# Tuning a nanobody against a ketosteroid isomerase-like protein

How do you grip a surface that mixes greasy patches with charges of both signs? This site on a ketosteroid isomerase-like protein from Pseudonocardiales has nonpolar residues lying among glutamates, arginines and histidines, so a binder must bury hydrophobic surface without stranding polar groups.

Target sequence: MRLLDGVAAKRWDELPLLYAEDAHVTHPPHGPELNGREELRRHFAAAAEHGFDVRAEDVIVHETADPEVVIGEFRYRGTSGDQEIDAPRIFVMRIRGGLIVESRDYRVG

Starting nanobody: QVQLQESGGGLVQAGGSLRLSCTVSGRTLSILFMGWFRQAAGKGREFVAAMNWISDRTYHTDSVKGRFTISKDSAKNTMYLQMNSLKPEDTAVYYCAHLVSFMGSFDDRSAGNWGQGTQVTVSS

The two are predicted to dock like this:
Amino acid sequence: MRLLDGVAAKRWDELPLLYAEDAHVTHPPHGPELNGREELRRHFAAAAEHGFDVRAEDVIVHETADPEVVIGEFRYRGTSGDQEIDAPRIFVMRIRGGLIVESRDYRVG
Amino acid sequence: QVQLQESGGGLVQAGGSLRLSCTVSGRTLSILFMGWFRQAAGKGREFVAAMNWISDRTYHTDSVKGRFTISKDSAKNTMYLQMNSLKPEDTAVYYCAHLVSFMGSFDDRSAGNWGQGTQVTVSS
């Protein structure tokens, strides 16, 4: 869960290092797809520029029968500029060697 | 922050084609996603198309798939929307936008900033 701690602390420039160099991130069913650390760097840099001030709340972490696969349920709460954020999320992640190699980041609702 | 300027709008007959341009200037090193939105009279802005500036992967809303093509010319920092087989329901003000992907969607709340818009009118 160092990803969510980093978002809350606004360590946007450090977050790409939590991912494998060739990590693949999707936002099913039709959202943005991200491949590799440079795309992740720009992804988080844009969030920083947009001024997201959010933290993860109601965090539930599920281990699975596959020891590499973890599921996180949570919601982002906070602000972006004048806009209030309350956004439920489910991330299905594959972790290998302590790094995120794949993540499907679902929006709920 | 990037600055965005659309051009290429106009009046065209149904079945015709137009190509919109969006010139991008300012802080371009943070660009990952760029896109096009449109707003018909009396309606909200709706997503049309987006592209990943690094990979060139594209995304299109269903109503324009096969008819509209998003592309870029990196040497000119210019994004394009080629609109073919135009229909009267495509009539709208078209905006280019820098998209922030953190929230995981391509909707109007994902736009960090907008151009001024260019009118496209498709007559029957």

Nothing was measured in a lab; both the structures and the outcomes were computed. Numbering is sequential along each chain, not an antibody scheme. Every swap was in the binder, and each mutant was built on and compared with the baseline, the best design up to then.

## I31L + V100Q + G104F

Binder Ile31 hydrogen-bonded through its backbone to target Arg42, Val100 lay against target Ala46 and His50, and Gly104 grazed the area around target Arg107. In this mutant, predicted binding was greatly diminished.

Leu31 kept the backbone bond and Gln100 added target Phe52. Phe104 pressed against target His27, Arg89, Phe91, Asp105 and Arg107, while binder Ser105 and Phe106 lost contacts. The ring may have crowded CDR3, though no swap was isolated.

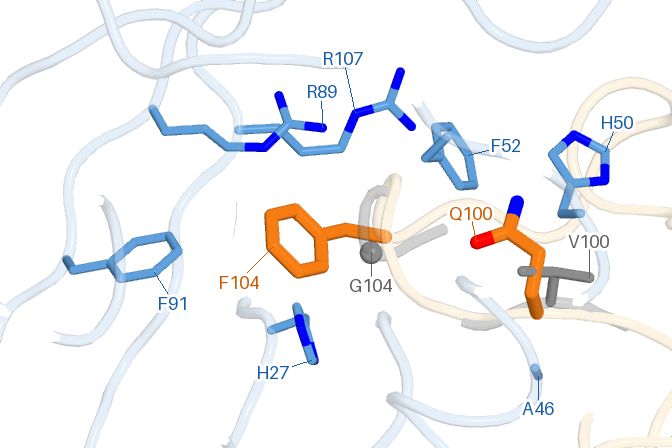
G104F and V100Q near target His27, His50, Phe52 and Arg107, with old side chains gray, new ones orange and target residues blue. Each close-up shows one of several predicted models, with close polar atoms joined by dashes; the description keeps to bonds found in a majority of the models.

## S30N + S105Y + F106Y

Binder Ser30 hydrogen-bonded to target Glu49, Ser105 touched target Arg107, and Phe106 covered target Gly31 and Pro32. Applied together, these swaps were predicted to be detrimental.

Asn30 bonded to target Arg41 instead, Tyr106 kept the old contacts, and Tyr105 added packing and hydrogen bonds around target Pro28 and Arg107. However, binder Ser101 lost its partners and Phe102 left target Val7, so the extra bulk perhaps unseated its neighbours.

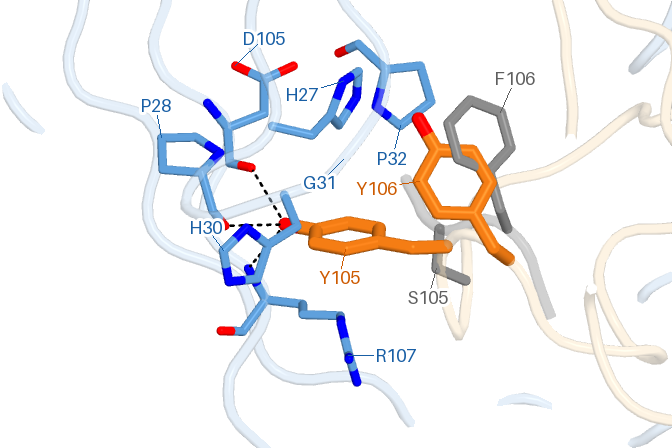
S105Y and F106Y beside target His27, Pro28, Gly31, Pro32 and Arg107.

## R57E + S101Y + S105N

Binder Arg57 formed a salt bridge with target Glu33, Ser101 touched target Pro32 and bonded to His43, and Ser105 met target Arg107. For this variant, the interface was modelled to bind far worse.

Glu57 found no stable partner, as one might expect of an acid near another acid. Tyr101 lay against target Phe52, Asn105 made only glancing contact, and binder Phe102 withdrew from target Val7, Trp12 and Ala47. Either the charge reversal or the rearranged CDR3 could have been costly.

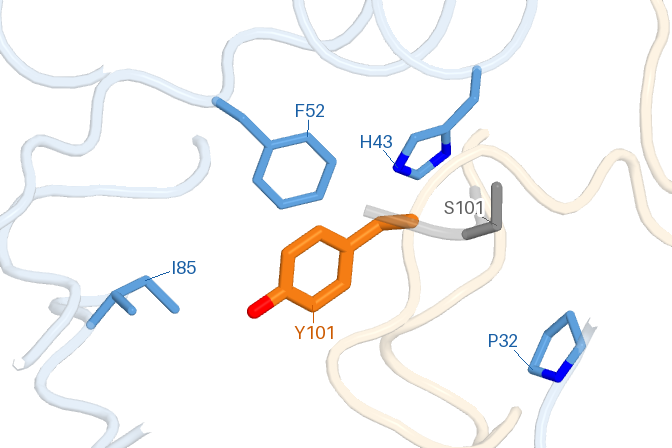
S101Y with target Pro32, His43, Phe52 and Ile85.

## L32R + F102S

Binder Leu32 nestled against target Leu34, Glu39 and His43, and Phe102 filled a pocket of target Val7, Trp12, Ala47, Phe52, Val54 and Tyr76. With both swaps present, the predicted hold loosened drastically.

No reliable binding arrangement emerged. Serine is too small and polar to fill such a pocket, and arginine put a charge where leucine had packed; either might have been enough.

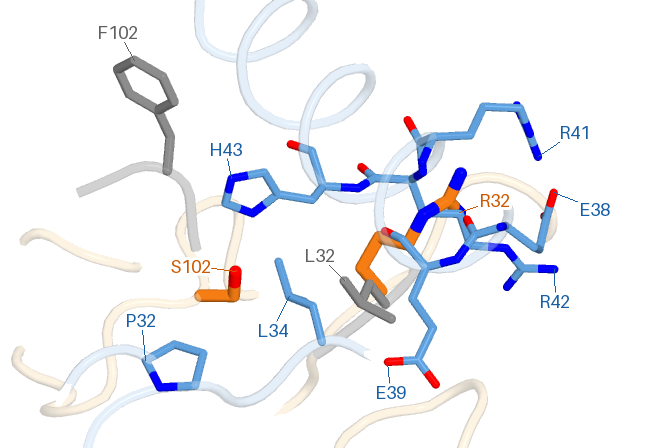
F102S and L32R laid onto the baseline pose, with target Leu34, Glu39, Arg42 and His43.

## M103G + G104K + G112S

Binder Met103 rested on target Phe52 and bonded through its backbone to Arg89, while Gly104 and Gly112 only brushed the target. With these swaps, computed binding came out far weaker than the baseline's.

Gly103 lost both interactions, Lys104 sat beside the like-charged target Arg107, and Ser112 reached target His50. Contacts in CDR1 and CDR2 also slipped. Lost packing and charge repulsion were both plausible causes.

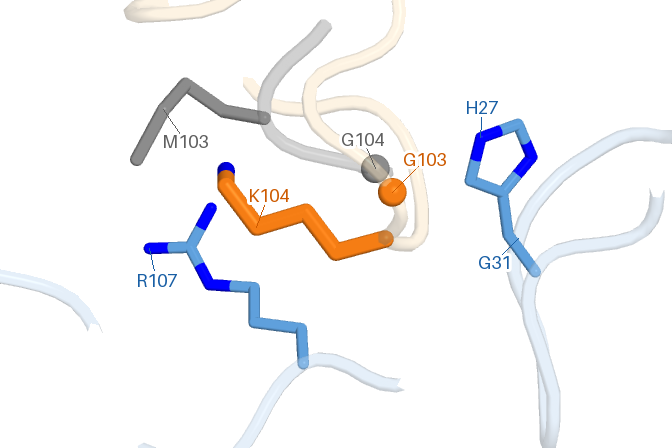
M103G and G104K near target His27, Gly31 and Arg107, with the old binder laid onto the new pose.

## N52R + H98Y

Binder Asn52 hydrogen-bonded to target Glu39, and His98 skimmed target Glu49. The mutant's predicted binding was sharply diminished.

Arg52 gained a salt bridge to target Glu39 and a bond to the Glu33 backbone, while Tyr98 hardly engaged. But binder Ile54 and Arg57 both lost packing, suggesting that the long arginine disturbed CDR2 despite its complementary charge.

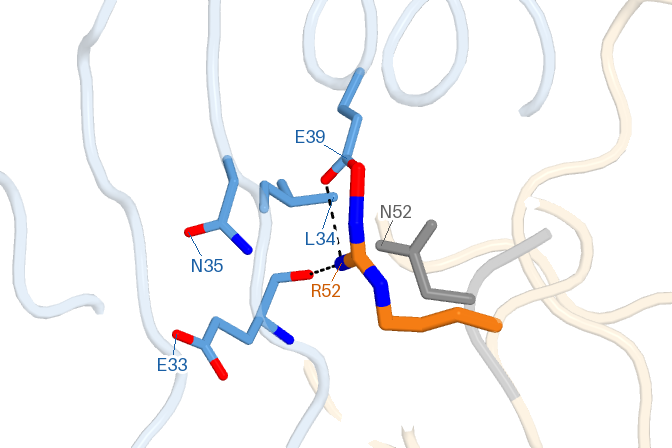
N52R with target Glu33, Leu34, Asn35 and Glu39.

## S30Y + S55R + Y59F

Binder Ser30 bonded to target Glu49, Ser55 grazed target Glu39, and Tyr59 bonded to the target's Glu33 backbone. Applied to the baseline, this set was predicted to be about neutral.

Tyr30 and Phe59 traded their hydrogen bonds for packing on target Ala45 and Glu33, respectively, and Arg55 formed a salt bridge with target Glu39. Gains and losses may have cancelled. The starting design remained the baseline.

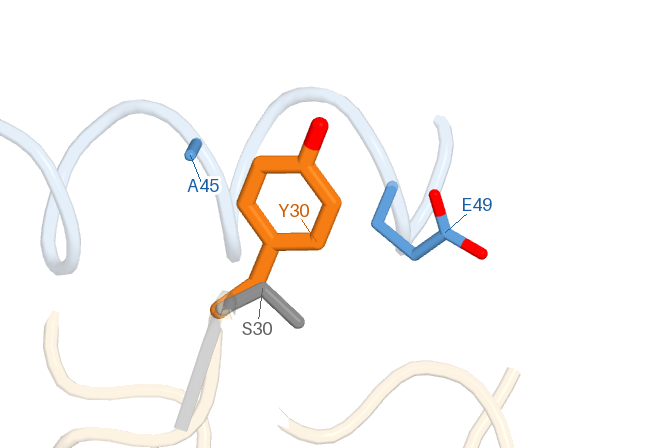
S30Y beside target Ala45 and Glu49.

## I54V + V100Q + G112N

Binder Ile54 touched target Glu38, Glu39 and Arg42, Val100 met target Ala46 and His50, and Gly112 was barely in reach of that histidine. For this variant, the interface was predicted to bind better, and all three swaps entered the baseline.

Binder Val54 gave up target Glu38, and Gln100 again added target Phe52. Asn112 lay against target Glu49 and hydrogen-bonded to His50 and the Ala46 backbone, and binder Arg109 gained a backbone bond to target His50. Amides plausibly suited this polar helix end, although the credit was shared. V100Q had also been in the first mutant, so it was not harmful in every setting.

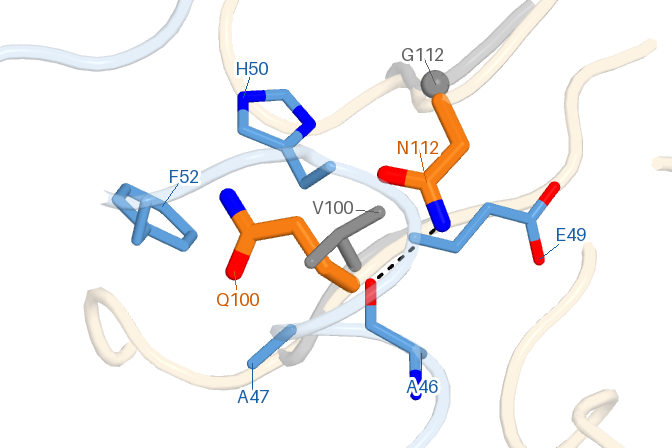
V100Q and G112N around target Ala46, Glu49, His50 and Phe52.

## S30D + S101Y

Binder Ser30 still bonded to target Glu49, and Ser101 contacted target Pro32 and His43. With this pair present, the modelled hold tightened, and both swaps were carried forward.

Asp30 formed a salt bridge with target Arg41 and touched Ala45. Tyr101 lay against target His27 and Pro32, and binder Met103 gained target Tyr76 and Ile85. Charge pairing and broader packing apparently outweighed a few lost contacts. In the R57E mutant, Tyr101 had faced target Phe52 instead, so its placement seemed to depend on context.

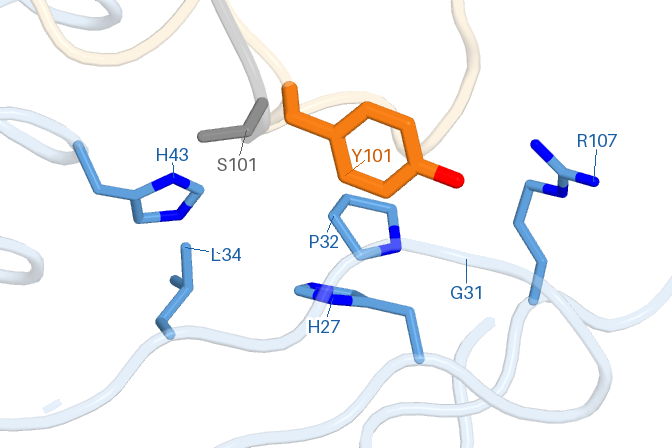
S101Y with target His27, Pro32, His43 and Arg107.

## L29G + S55L + S105N

Binder Leu29 made backbone hydrogen bonds to target Arg41 and Arg42, while Ser55 and Ser105 lightly touched target Glu39 and Arg107, respectively. With these swaps, predicted binding came out much weaker than the baseline's.

The complex had no dependable pose, so contacts could not explain why. Glycine may have made CDR1 too flexible, but S105N had also appeared in an earlier large loss.

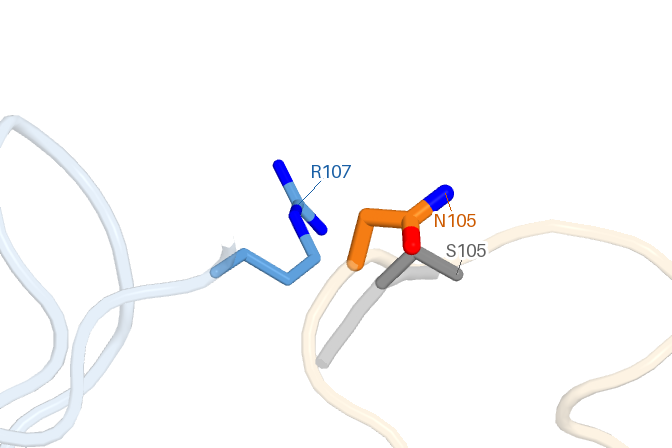
S105N laid onto the baseline pose beside target Arg107.

## L32I + Y101P + R109G

Binder Leu32 sat against target Glu39, Arg42 and His43, and Tyr101 against target His27 and Pro32. Binder Arg109 touched target Gln83 and bonded through its backbone to His50. This mutant's computed binding was severely diminished.

Again the placement was uncertain. Proline and glycine could both have reshaped CDR3 while removing useful side chains, which obscured the isoleucine's role.

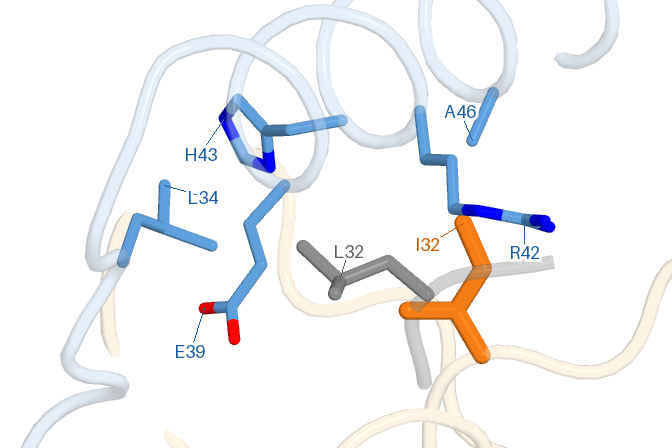
L32I with target Leu34, Glu39, Arg42 and His43.

## F33Y + R109K

Binder Phe33 lay on target Pro32 and Leu34, and Arg109 contacted target His50 and Gln83. These conservative swaps were predicted to be detrimental.

Lys109 kept both contacts, whereas Tyr33 lost target Leu34. A hydroxyl may have fitted that nonpolar patch poorly, though the lysine could not be cleared.

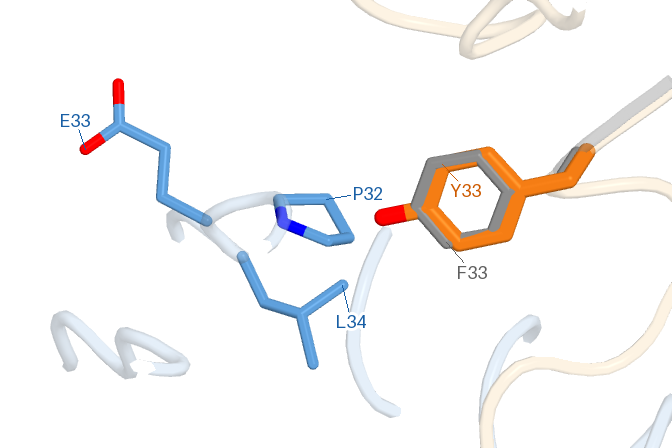
F33Y beside target Pro32, Glu33 and Leu34.

## L29M + Y101L + G104R

Binder Leu29 used its backbone to hold target Arg41 and Arg42, as Gly104 now did with target Arg107. Tyr101 covered target His27 and Pro32. For this variant, the interface was expected to bind worse.

Met29 preserved its bonds. Leu101 gained a backbone bond to target Arg107 but lost His27, and Arg104 scarcely engaged. Phenylalanine, lysine and arginine at binder position 104 had now all accompanied losses, hinting that the loop needed glycine's small size or flexibility.

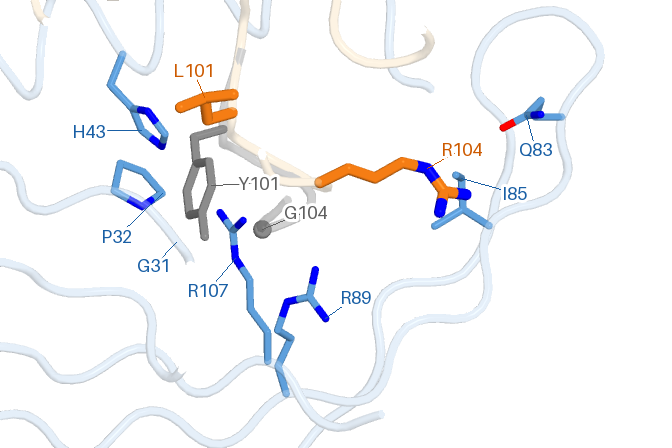
Y101L and G104R with target Pro32, Gln83, Ile85 and Arg107.

## D30L + L99G

Binder Asp30 paired with target Arg41 and touched Ala45, while Leu99 just grazed target Ala46. With both swaps present, the predicted hold loosened greatly.

Leu30 could form no salt bridge, binder Leu29 lost its bond to target Arg41, and binder Asn112 stopped packing on target Glu49. Gly99 remained peripheral but may have destabilised CDR3. An uncharged position 30 had been tolerated earlier, so the missing bridge was perhaps only part of the cause.

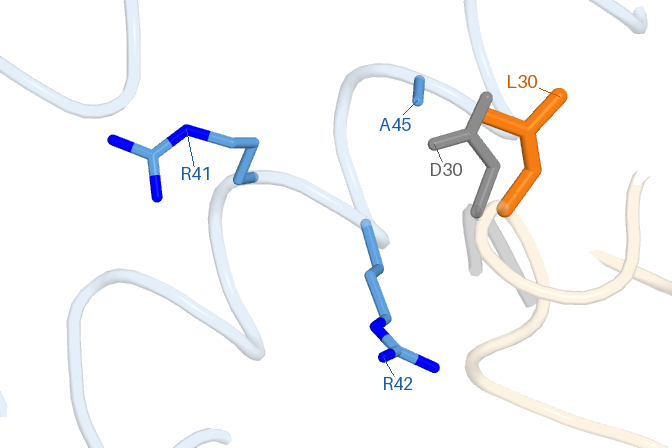
D30L near target Arg41, Arg42 and Ala45.

## L32I + W53R + Y59F

Binder Leu32 contacted target Glu39, Arg42 and His43, Trp53 brushed target Arg42, and Tyr59 rested on target Pro32. With these swaps, modelled binding came out far below the baseline's.

No convincing pose was found. Arg53 might have repelled target Arg42, whereas Y59F had been in a neutral mutant. Every replacement of binder Leu32 had coincided with an unresolved pose, suggesting that its shape mattered, though it was never changed alone.

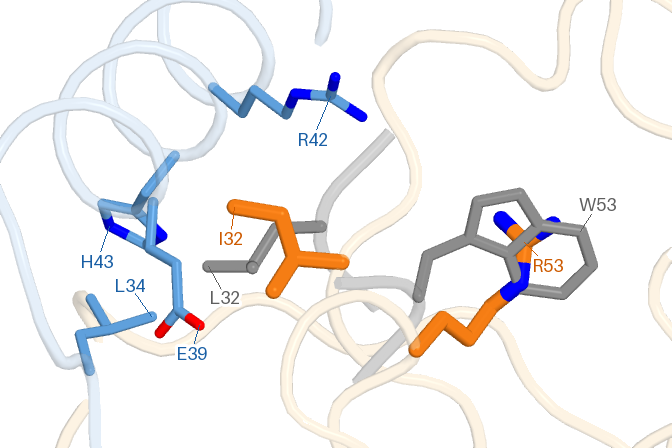
L32I and W53R with target Leu34, Glu39, Arg42 and His43.

## F102M + R109K

Binder Phe102 occupied the pocket of target Val7, Trp12, Ala47, Phe52 and Tyr76, and Arg109 met target His50 and Gln83. In this mutant, predicted binding was diminished.

Met102 reached the same residues and added a backbone bond to target Arg89, while Lys109 lost target Gln83. A flexible chain may have filled this aromatic pocket less well than a ring, but both R109K mutants had fared worse, leaving the cause open.

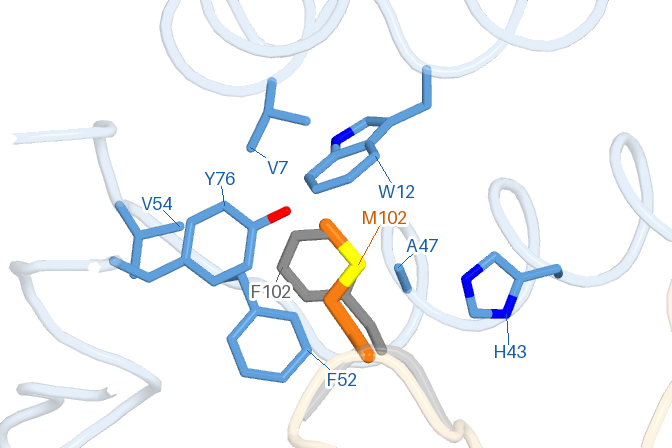
F102M among target Val7, Trp12, Ala47, Phe52 and Tyr76.

## What this target wants

The best design was S30D + I54V + V100Q + S101Y + G112N, predicted to bind far better than the start, with a confidently modelled interface.

Final nanobody: QVQLQESGGGLVQAGGSLRLSCTVSGRTLDILFMGWFRQAAGKGREFVAAMNWVSDRTYHTDSVKGRFTISKDSAKNTMYLQMNSLKPEDTAVYYCAHLQYFMGSFDDRSANNWGQGTQVTVSS

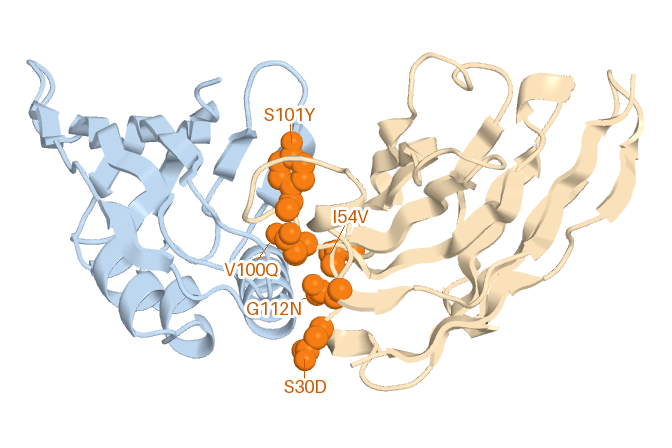
The whole final complex, target pale blue and binder pale orange, with the changed side chains as orange spheres.

Swaps came in groups, so preferences at single positions are inferences. The predictions favor a hydrophobic centre: binder Phe102 in the pocket by target Trp12, Met103 alongside on target Phe52, Tyr76 and Ile85, and the rings of binder Phe33, Tyr101 and Phe106 around target Pro32. They also favor leucine at binder position 32, against target Glu39, Arg42 and His43.

Around that centre, they favor matched polar groups: binder Asp30 to target Arg41, Arg57 to target Glu33, Asn52 to target Glu39, and Gln100, Asn112 and the Arg109 backbone around target His50.

They disfavor bulk or positive charge in place of binder Gly104, replacing binder Leu32 or Arg109, and introducing glycine or proline into the contacting loops. New contacts that come at the cost of neighbouring ones are also best avoided.